The target is a DUF305 domain-containing protein from Methylobacteriaceae.

Target sequence: MQGGEHSRGMQGGSMQGMQGQSAQGMQGMTMQNMNQVQQEFHASMQKMNQEMMQGMMDPDPGKAWMKQMIAHHQGAVEMSEIVLKHSKDDDVVKEARKTKEQNEKDMKELQAELRRKER

Starting minibinder sequence: SDAANEALIRAVLAMHRAVDALGKRQRRALDRIEDSDDGDDDALAEVQSLETRILSAPDSFQEFVIDSAN

In silico complex, binder last:
């Protein structure tokens, strides 16, 4: 409530309007207009970001970091799978496979480290 | 061929490399905290500053995708 009385609107609200053109409306309204690839990446990024934020809440900085990075690695795996589903470019496919494999390894290592630290 | 989708794919892969690099910087700062007897307020602030940059990567990616599509 306190932010509202200084001006008519936040910068986001004043810039894009009701037609789903608010500052964050590109995400909310344009999701309905995004193609399938864009929608899949957008959903996966939101999930990853939420999970990283949850991990960062751990009061132990080392555990928080491990949880954050596990969420990042899981998101990188998921988004690499989206790449492999939608791309036929050989160089892109090779990069996505490497990204997936490296992030799977890193994720497993951190999960094991976190389990040892949480015992 | 959908050049916009290929640009998006390349941007997503680059974003993950950037997040991974920021995470490695956080690890190094955390190692400095662990090695310090009195704590290290600058290293902790660095970890927290890097958290903000990591959480902002998807937002910066969304702006990049919009700009690339134009």
């Amino acid at each position: 409530m306190q932010g509202g009385e200084h001006s008519r609107g936040m910068q986001g609200g004043s810039m894009q309007g009701m037609q789903g053109q608010s500052a964050q409306g590109m995400q909310g309204m344009t999701m309905q207009n995004m193609n399938q690839v864009q929608q899949e990446f957008h959903a996966s990024m939101q999930k990853m970001n939420q999970e990283m934020m949850q991990g960062m809440m751990d009061p132990d900085p080392g555990k928080a970091w491990m949880k954050q990075m596990i969420a990042h690695h899981q998101g990188a795996v998921e988004m690499s799978e989206i790449v492999l589903k939608h791309s036929k470019d050989d160089d892109v496919v090779k990069e996505a496979r490497k990204t997936k494999e490296q992030n799977e390894k890193d994720m497993k290592e951190l999960q094991a480290e976190l389990r040892r630290k949480e015992r | 061929s959908d050049a916009a989708n290929e640009a998006l794919i390349r941007a997503v892969l680059a974003m993950h490399r950037a997040v991974d690099a920021l995470g490695k910087r956080q690890r190094r700062a955390l190692d400095r905290i662990e090695d310090s007897d009195d704590g290290d307020d600058d290293a902790l602030a660095e970890v927290q500053s890097l958290e903000t940059r990591i959480l902002s990567a998807p937002d910066s990616f969304q702006e990049f995708v919009i700009d690339s599509a134009n």

All structures and effects on binding described here are computed predictions, not laboratory measurements.

## Mutant 1

Methionine 15 to tyrosine, histidine 16 to leucine and glutamate 51 to tryptophan in the minibinder: a worse binder, by prediction, than the starting design. Tyr15 reaches the target's Met48 as well as Met45, and Trp51 still lies against its Met56. Leu16, however, keeps only the target's Ala76 and Met79, giving up Met48 and His72, and the binder moves. Leucine may fill this site less well than a ring does.

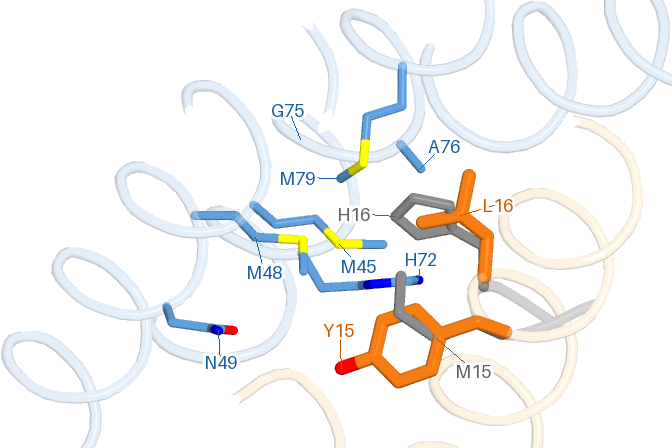
Histidine 16 to leucine and methionine 15 to tyrosine, with old side chains gray, new ones orange, and target residues including Met45, Met48 and His72 blue. These views use one predicted model apiece and draw its polar contacts as dashes; only those that persist from model to model count as bonds in the text.

## Mutant 2

The mutant with leucine 13 to asparagine, methionine 15 to alanine and glutamate 51 to aspartate is predicted to be a much weaker binder than the starting design. No reliable bound arrangement emerges. The original side chains touch the target's Glu95 and Thr99, Met45, and Met56, respectively, so making them shorter or more polar plausibly removes useful packing.

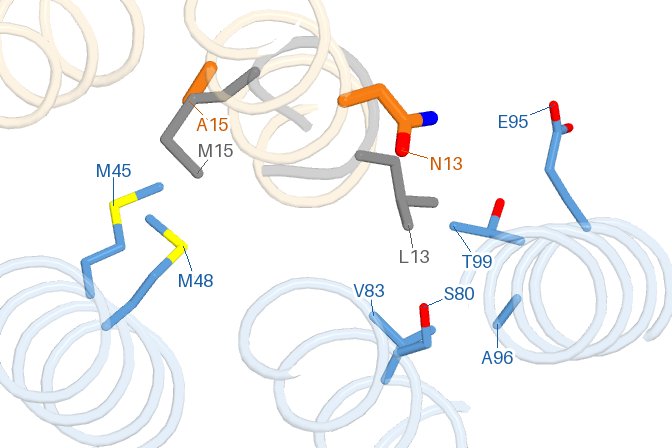
Leucine 13 to asparagine and methionine 15 to alanine, near target Met45, Glu95 and Thr99.

## Mutant 3

With leucine 8 to glutamate, leucine 13 to lysine and glutamate 51 to leucine in place, predicted binding falls sharply. The binder's placement is again uncertain. Leu8 normally rests against the target's Gln38 and Phe41, and putting charges there and at position 13 may make the first helix costly to bury.

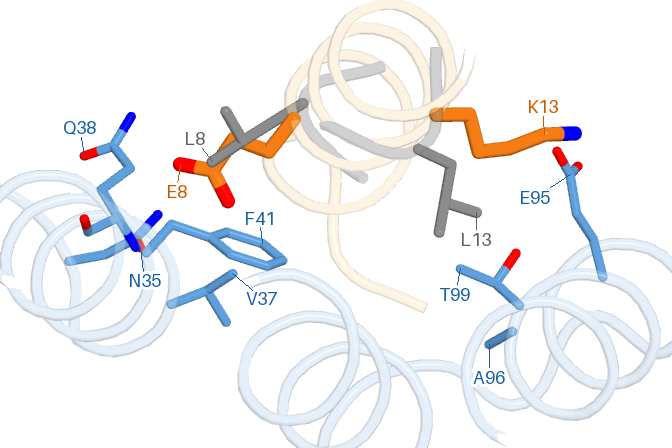
Leucine 8 to glutamate and leucine 13 to lysine, overlaid on the earlier design's pose, near target Gln38, Phe41 and Glu95.

## Mutant 4

Introduced together, leucine 13 to isoleucine, histidine 16 to phenylalanine and isoleucine 54 to asparagine give a predicted affinity that is severely compromised. There is no trustworthy complex to inspect. Asparagine is a poor chemical substitute for Ile54 against the target's Met52, and isoleucine branches closer to the backbone than Leu13 does, but neither effect is isolated.

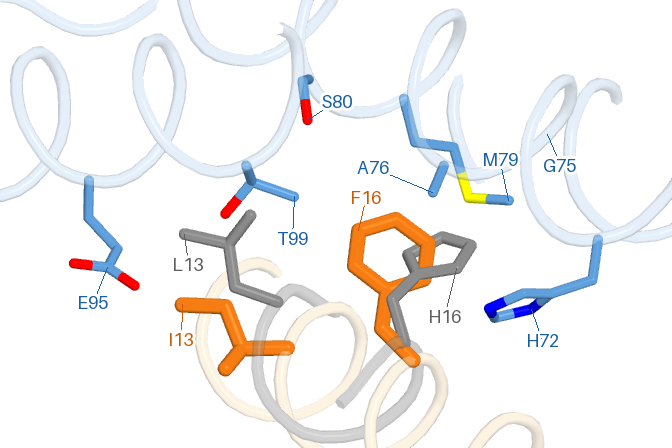
Histidine 16 to phenylalanine and leucine 13 to isoleucine, near target His72, Met79 and Glu95.

## Mutant 5

If alanine 7 to arginine, glutamine 26 to leucine and glutamate 63 to glutamine go ahead, the starting design is expected to remain the better binder. Positions 7 and 63 have no lasting contact with the target in either form. Leu26 stays against the target's Trp65 but cannot make glutamine's hydrogen bond to its Gln68, a possible cause. The binder's Ile54 also leaves the target's Met52.

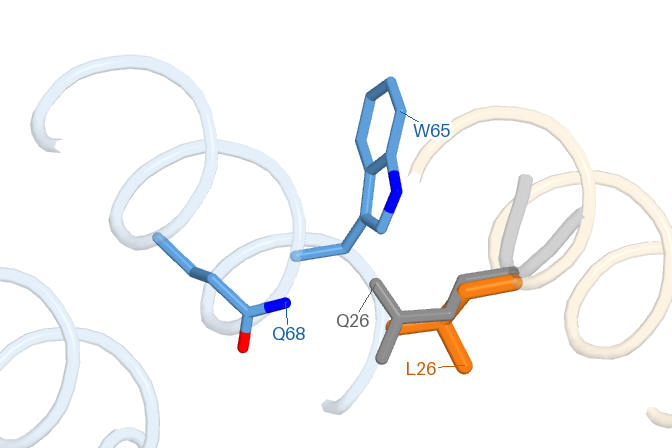
Glutamine 26 to leucine, beside target Trp65 and Gln68.

## Mutant 6

Leucine 30 to phenylalanine, aspartate 59 to valine and glutamine 62 to serine: a far worse binder in the prediction. Phe30 adds the target's Gly62 to its existing partners Pro61 and Trp65, while positions 59 and 62 contribute little contact before or after. Elsewhere, the binder's Ile54 and Leu55 lose the target's Met52 and Met53, respectively. The bulkier ring may prop the second helix away from these methionines.

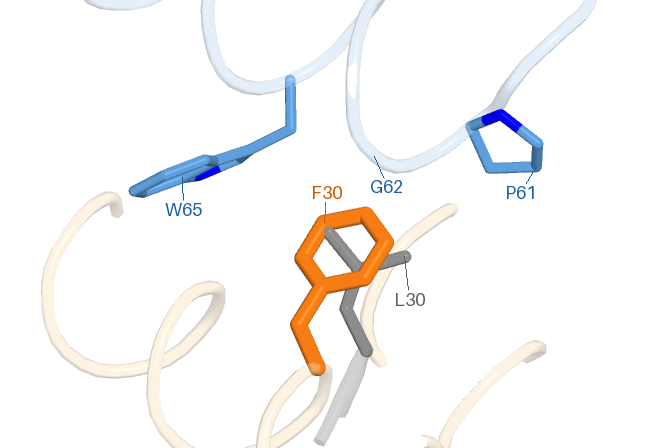
Leucine 30 to phenylalanine, beside target Pro61, Gly62 and Trp65.

## Mutant 7

Set against the starting design, the mutant with aspartate 20 to tyrosine, glutamate 51 to aspartate and leucine 55 to isoleucine is modelled as a much weaker binder. The contacts do not explain this. Tyr20 removes a negative charge near the target's Asp106 and meets its His73, Asp51 gains a hydrogen bond to its Gln68, and Ile55 retains its Met52, Met53 and Met56.

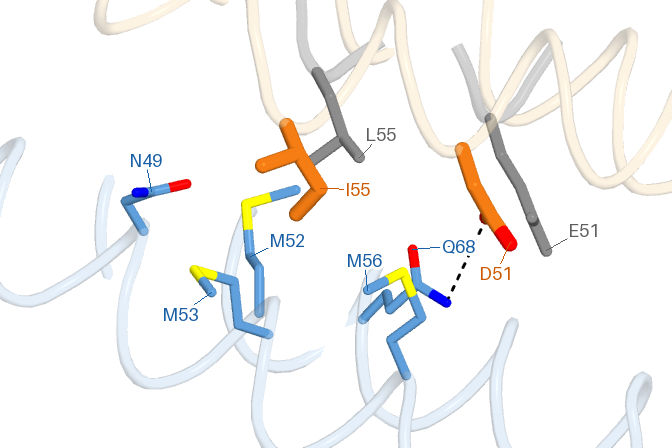
Leucine 55 to isoleucine and glutamate 51 to aspartate, near target Met52, Met53, Met56 and Gln68.

## Mutant 8

With valine 19 to isoleucine, phenylalanine 61 to valine and alanine 69 to asparagine in place, predicted binding rises. Ile19 and Val61 keep their predecessors' target partners, His72 and Met45. Asn69 hydrogen-bonds to the target's Gln38, which alanine's methyl group cannot do. Further hydrogen bonds join binder His16 to target His72 and the backbone at binder Leu55 to target Asn49. Adding polar links while preserving packing probably helps, though the credit cannot be divided. All three mutations are carried forward in the best design so far.

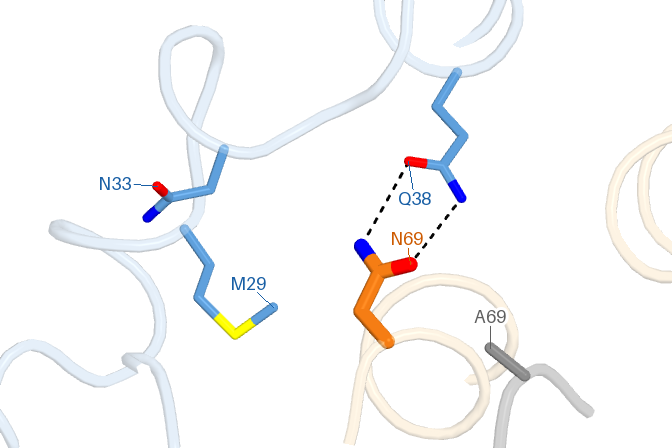
Alanine 69 to asparagine, with the old binder overlaid on the new pose, near target Met29, Asn33 and Gln38.

## Mutant 9

Introduced into the best design so far, histidine 16 to phenylalanine, proline 58 to serine and valine 65 to phenylalanine give a predicted affinity that is roughly conserved. Phe16 occupies much of histidine's site but forfeits the hydrogen bond to the target's His72. Ser58 bonds to the target's Asn49, and Phe65 spreads beyond its Gln38 to Met34, Phe41, His42 and Met45. The hydrogen bonds at binder Leu55 and Asn69 disappear, so gains and losses may cancel. The mutations are not kept.

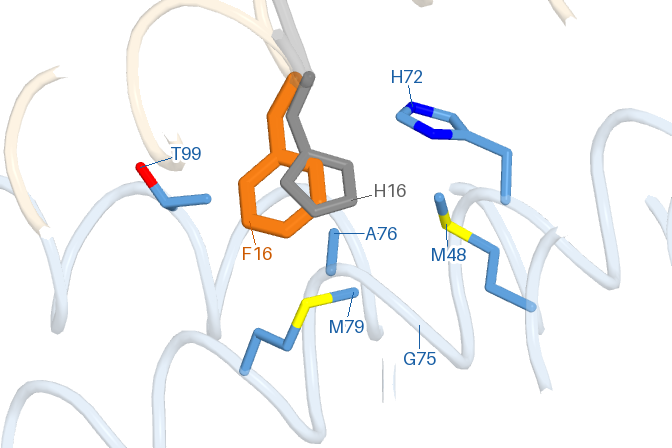
Histidine 16 to phenylalanine, near target His72, Gly75, Ala76 and Met79.

## Mutant 10

If leucine 13 to arginine, leucine 30 to arginine and asparagine 69 to aspartate go ahead, the best design so far is predicted to stay well in front. Arg13 only grazes the target's Glu95, Arg30 brings a charge against its Pro61 and Trp65, and Asp69 loses the hydrogen bond to its Gln38. The binder also settles differently, suggesting that charged groups serve poorly in place of the two leucines.

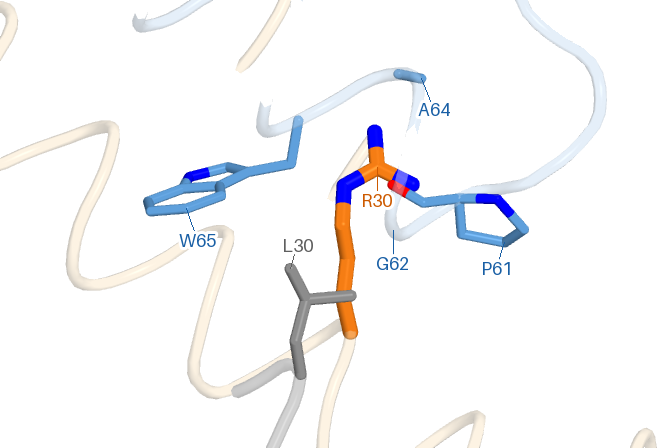
Leucine 30 to arginine, beside target Pro61 and Trp65.

## Mutant 11

Leucine 13 to arginine, histidine 16 to glutamine and leucine 55 to tyrosine: a far worse binder, as computed. Arg13 forms a salt bridge with the target's Glu95, but the binder's Arg17 loses its own. Gln16 merely brushes the target's His72 and Ala76, and Tyr55 loses its Met52 and Met56 as the binder repositions. One exchanged ion pair apparently cannot repay so much lost packing.

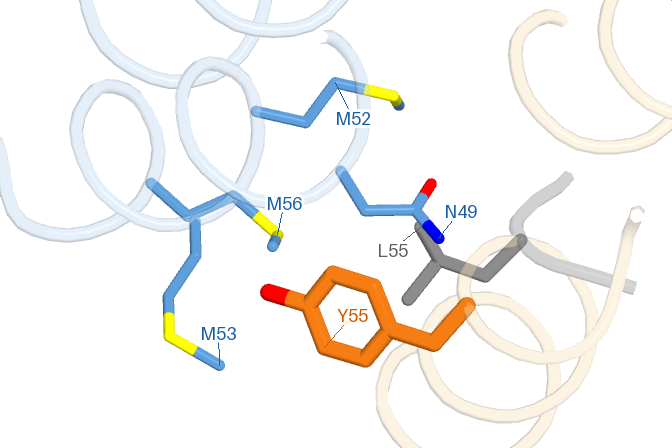
Leucine 55 to tyrosine, near target Asn49, Met52, Met53 and Met56.

## Mutant 12

The mutant with asparagine 5 to aspartate, arginine 10 to lysine and arginine 17 to tyrosine is predicted to be about equivalent to the best design so far. Asp5 preserves contact with the target's Asn35 and Val37, and Lys10 sits more firmly against its Val92. Tyr17 trades the salt bridge with target Glu95 for hydrogen bonds to Glu95 and Thr99, perhaps an even exchange. The set is not adopted.

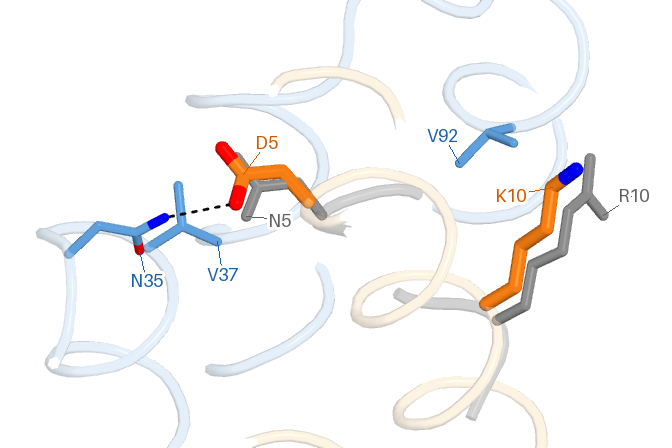
Asparagine 5 to aspartate and arginine 10 to lysine, near target Asn35, Val37 and Val92.

## Mutant 13

With aspartate 20 to glutamate, arginine 27 to glutamate and leucine 55 to proline in place, modelled binding falls steeply. Glu20 remains near the target's similarly charged Asp106, and Glu27 still touches its Trp65. Pro55 loses the target's Met52, Met53 and Met56 and may distort the helix. The binder is displaced, and its Gln26 no longer hydrogen-bonds to the target's Trp65 or Gln68.

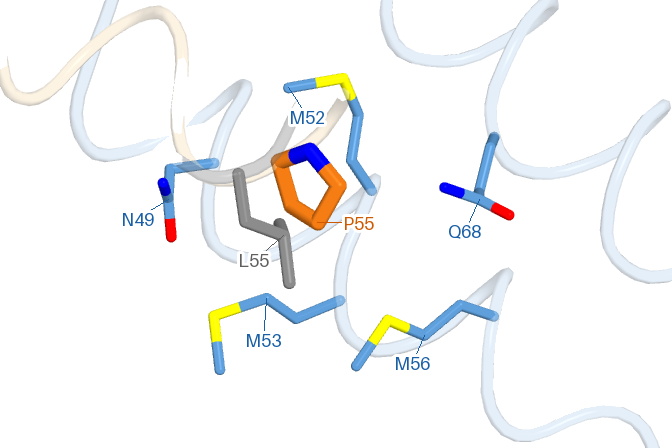
Leucine 55 to proline, near target Met52, Met53 and Met56.

## Mutant 14

Introduced together, asparagine 5 to aspartate, glutamate 51 to glutamine and valine 65 to isoleucine give a predicted affinity that is improved. Asp5 and Gln51 keep the existing contacts, while the slightly larger Ile65 reaches the target's Met34 as well as Gln38. Binder Asp2 gains a salt bridge to target Lys88, and binder Glu6 engages target Ser87 and the Lys88 backbone. Those Glu6 contacts also appear in mutant 12, so they may not suffice alone. All three mutations enter the best design so far.

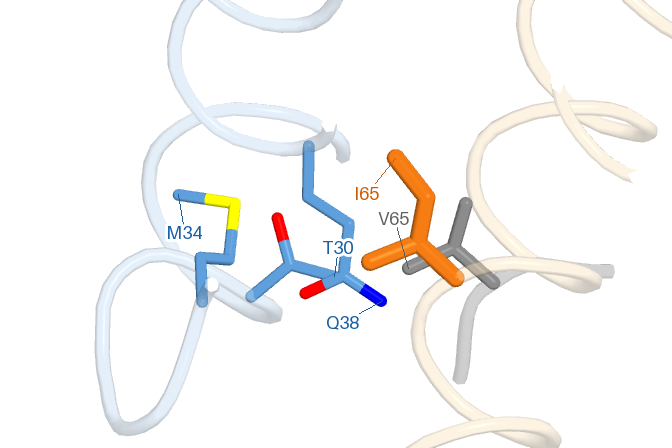
Valine 65 to isoleucine, near target Met34 and Gln38.

## Mutant 15

If aspartate 2 to asparagine, aspartate 20 to glutamate and asparagine 69 to isoleucine go ahead, the best design so far is expected to be roughly matched. Asn2 drops the salt bridge to target Lys88, and Glu20 remains near target Asp106. Ile69 replaces hydrogen bonds to the target's Asn33 backbone and Gln38 with packing against its Asn33 and Met34. These outlying polar links seem replaceable, but the mutations are not retained.

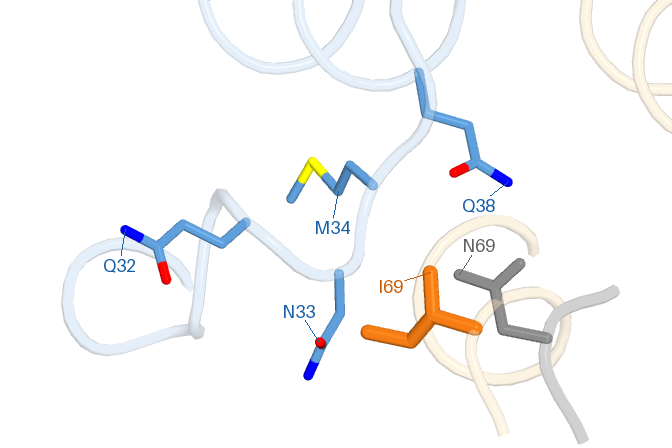
Asparagine 69 to isoleucine, near target Asn33, Met34 and Gln38.

## Mutant 16

Glutamate 6 to isoleucine, isoleucine 9 to glutamate and leucine 55 to isoleucine: essentially no change in predicted binding. Ile6 gives up hydrogen bonds to target Ser87 and Lys88 but removes a negative charge near target Asp89. Glu9 keeps isoleucine's contacts, adds target Val92 and takes over the bond to Ser87, which may compensate. Ile55 retains leucine's partners, suggesting that it does not by itself explain mutant 7. The set is not kept.

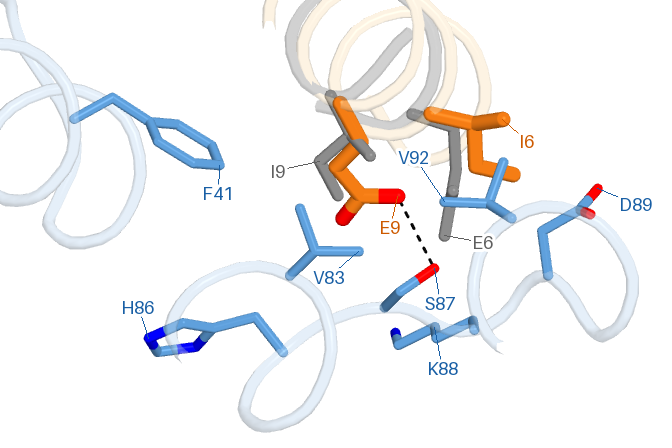
Isoleucine 9 to glutamate and glutamate 6 to isoleucine, near target Phe41, Val83, Ser87 and Asp89.

## What the predictions favor

The best design overall is mutant 14, which includes the mutations of mutant 8 and is predicted to bind far better than the starting design, with a confidently modelled interface.

Final sequence: SDAADEALIRAVLAMHRAIDALGKRQRRALDRIEDSDDGDDDALAEVQSLQTRILSAPDSVQEFIIDSNN

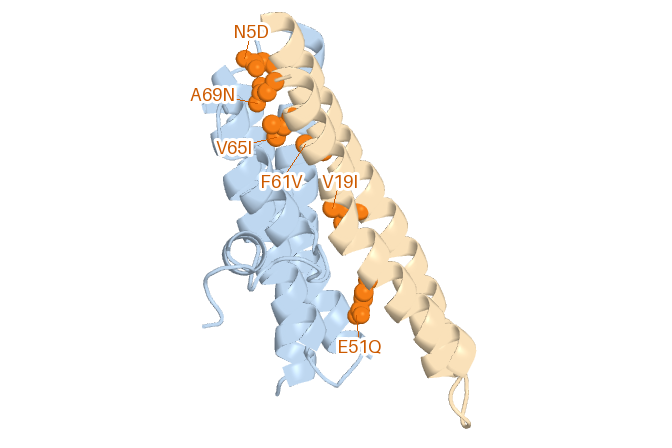
The final complex, with the target pale blue, the binder pale orange and side chains that differ from the start as orange spheres.

Because every mutant combines mutations, preferences at single positions are inferences. On the binder's first helix, the predictions favor nonpolar side chains at 8 and 12 against target Phe41, at 15 against Met45, and at 19 against His72. They favor a histidine or phenylalanine ring at 16, beside target His72, Ala76 and Met79, and Gln26 and Leu30 around target Trp65. Leu13, against target Val83 and Glu95, is best left alone, since every mutant replacing it fares far worse.

On the second helix, the target's Met52, Met53 and Met56 appear to want branched aliphatic side chains at binder positions 54 and 55, with glutamine suitable at 51. Binder Val61, Ile65 and Asn69 suit the target's Met45, Met34 and Gln38, respectively. The outlying binder positions 2, 5, 6 and 69 allow more variety.

The predictions discourage charges at binder positions 8, 13 and 30, extra bulk at 30, and proline or tyrosine at 55. A new polar contact is most promising when the existing nonpolar packing stays intact.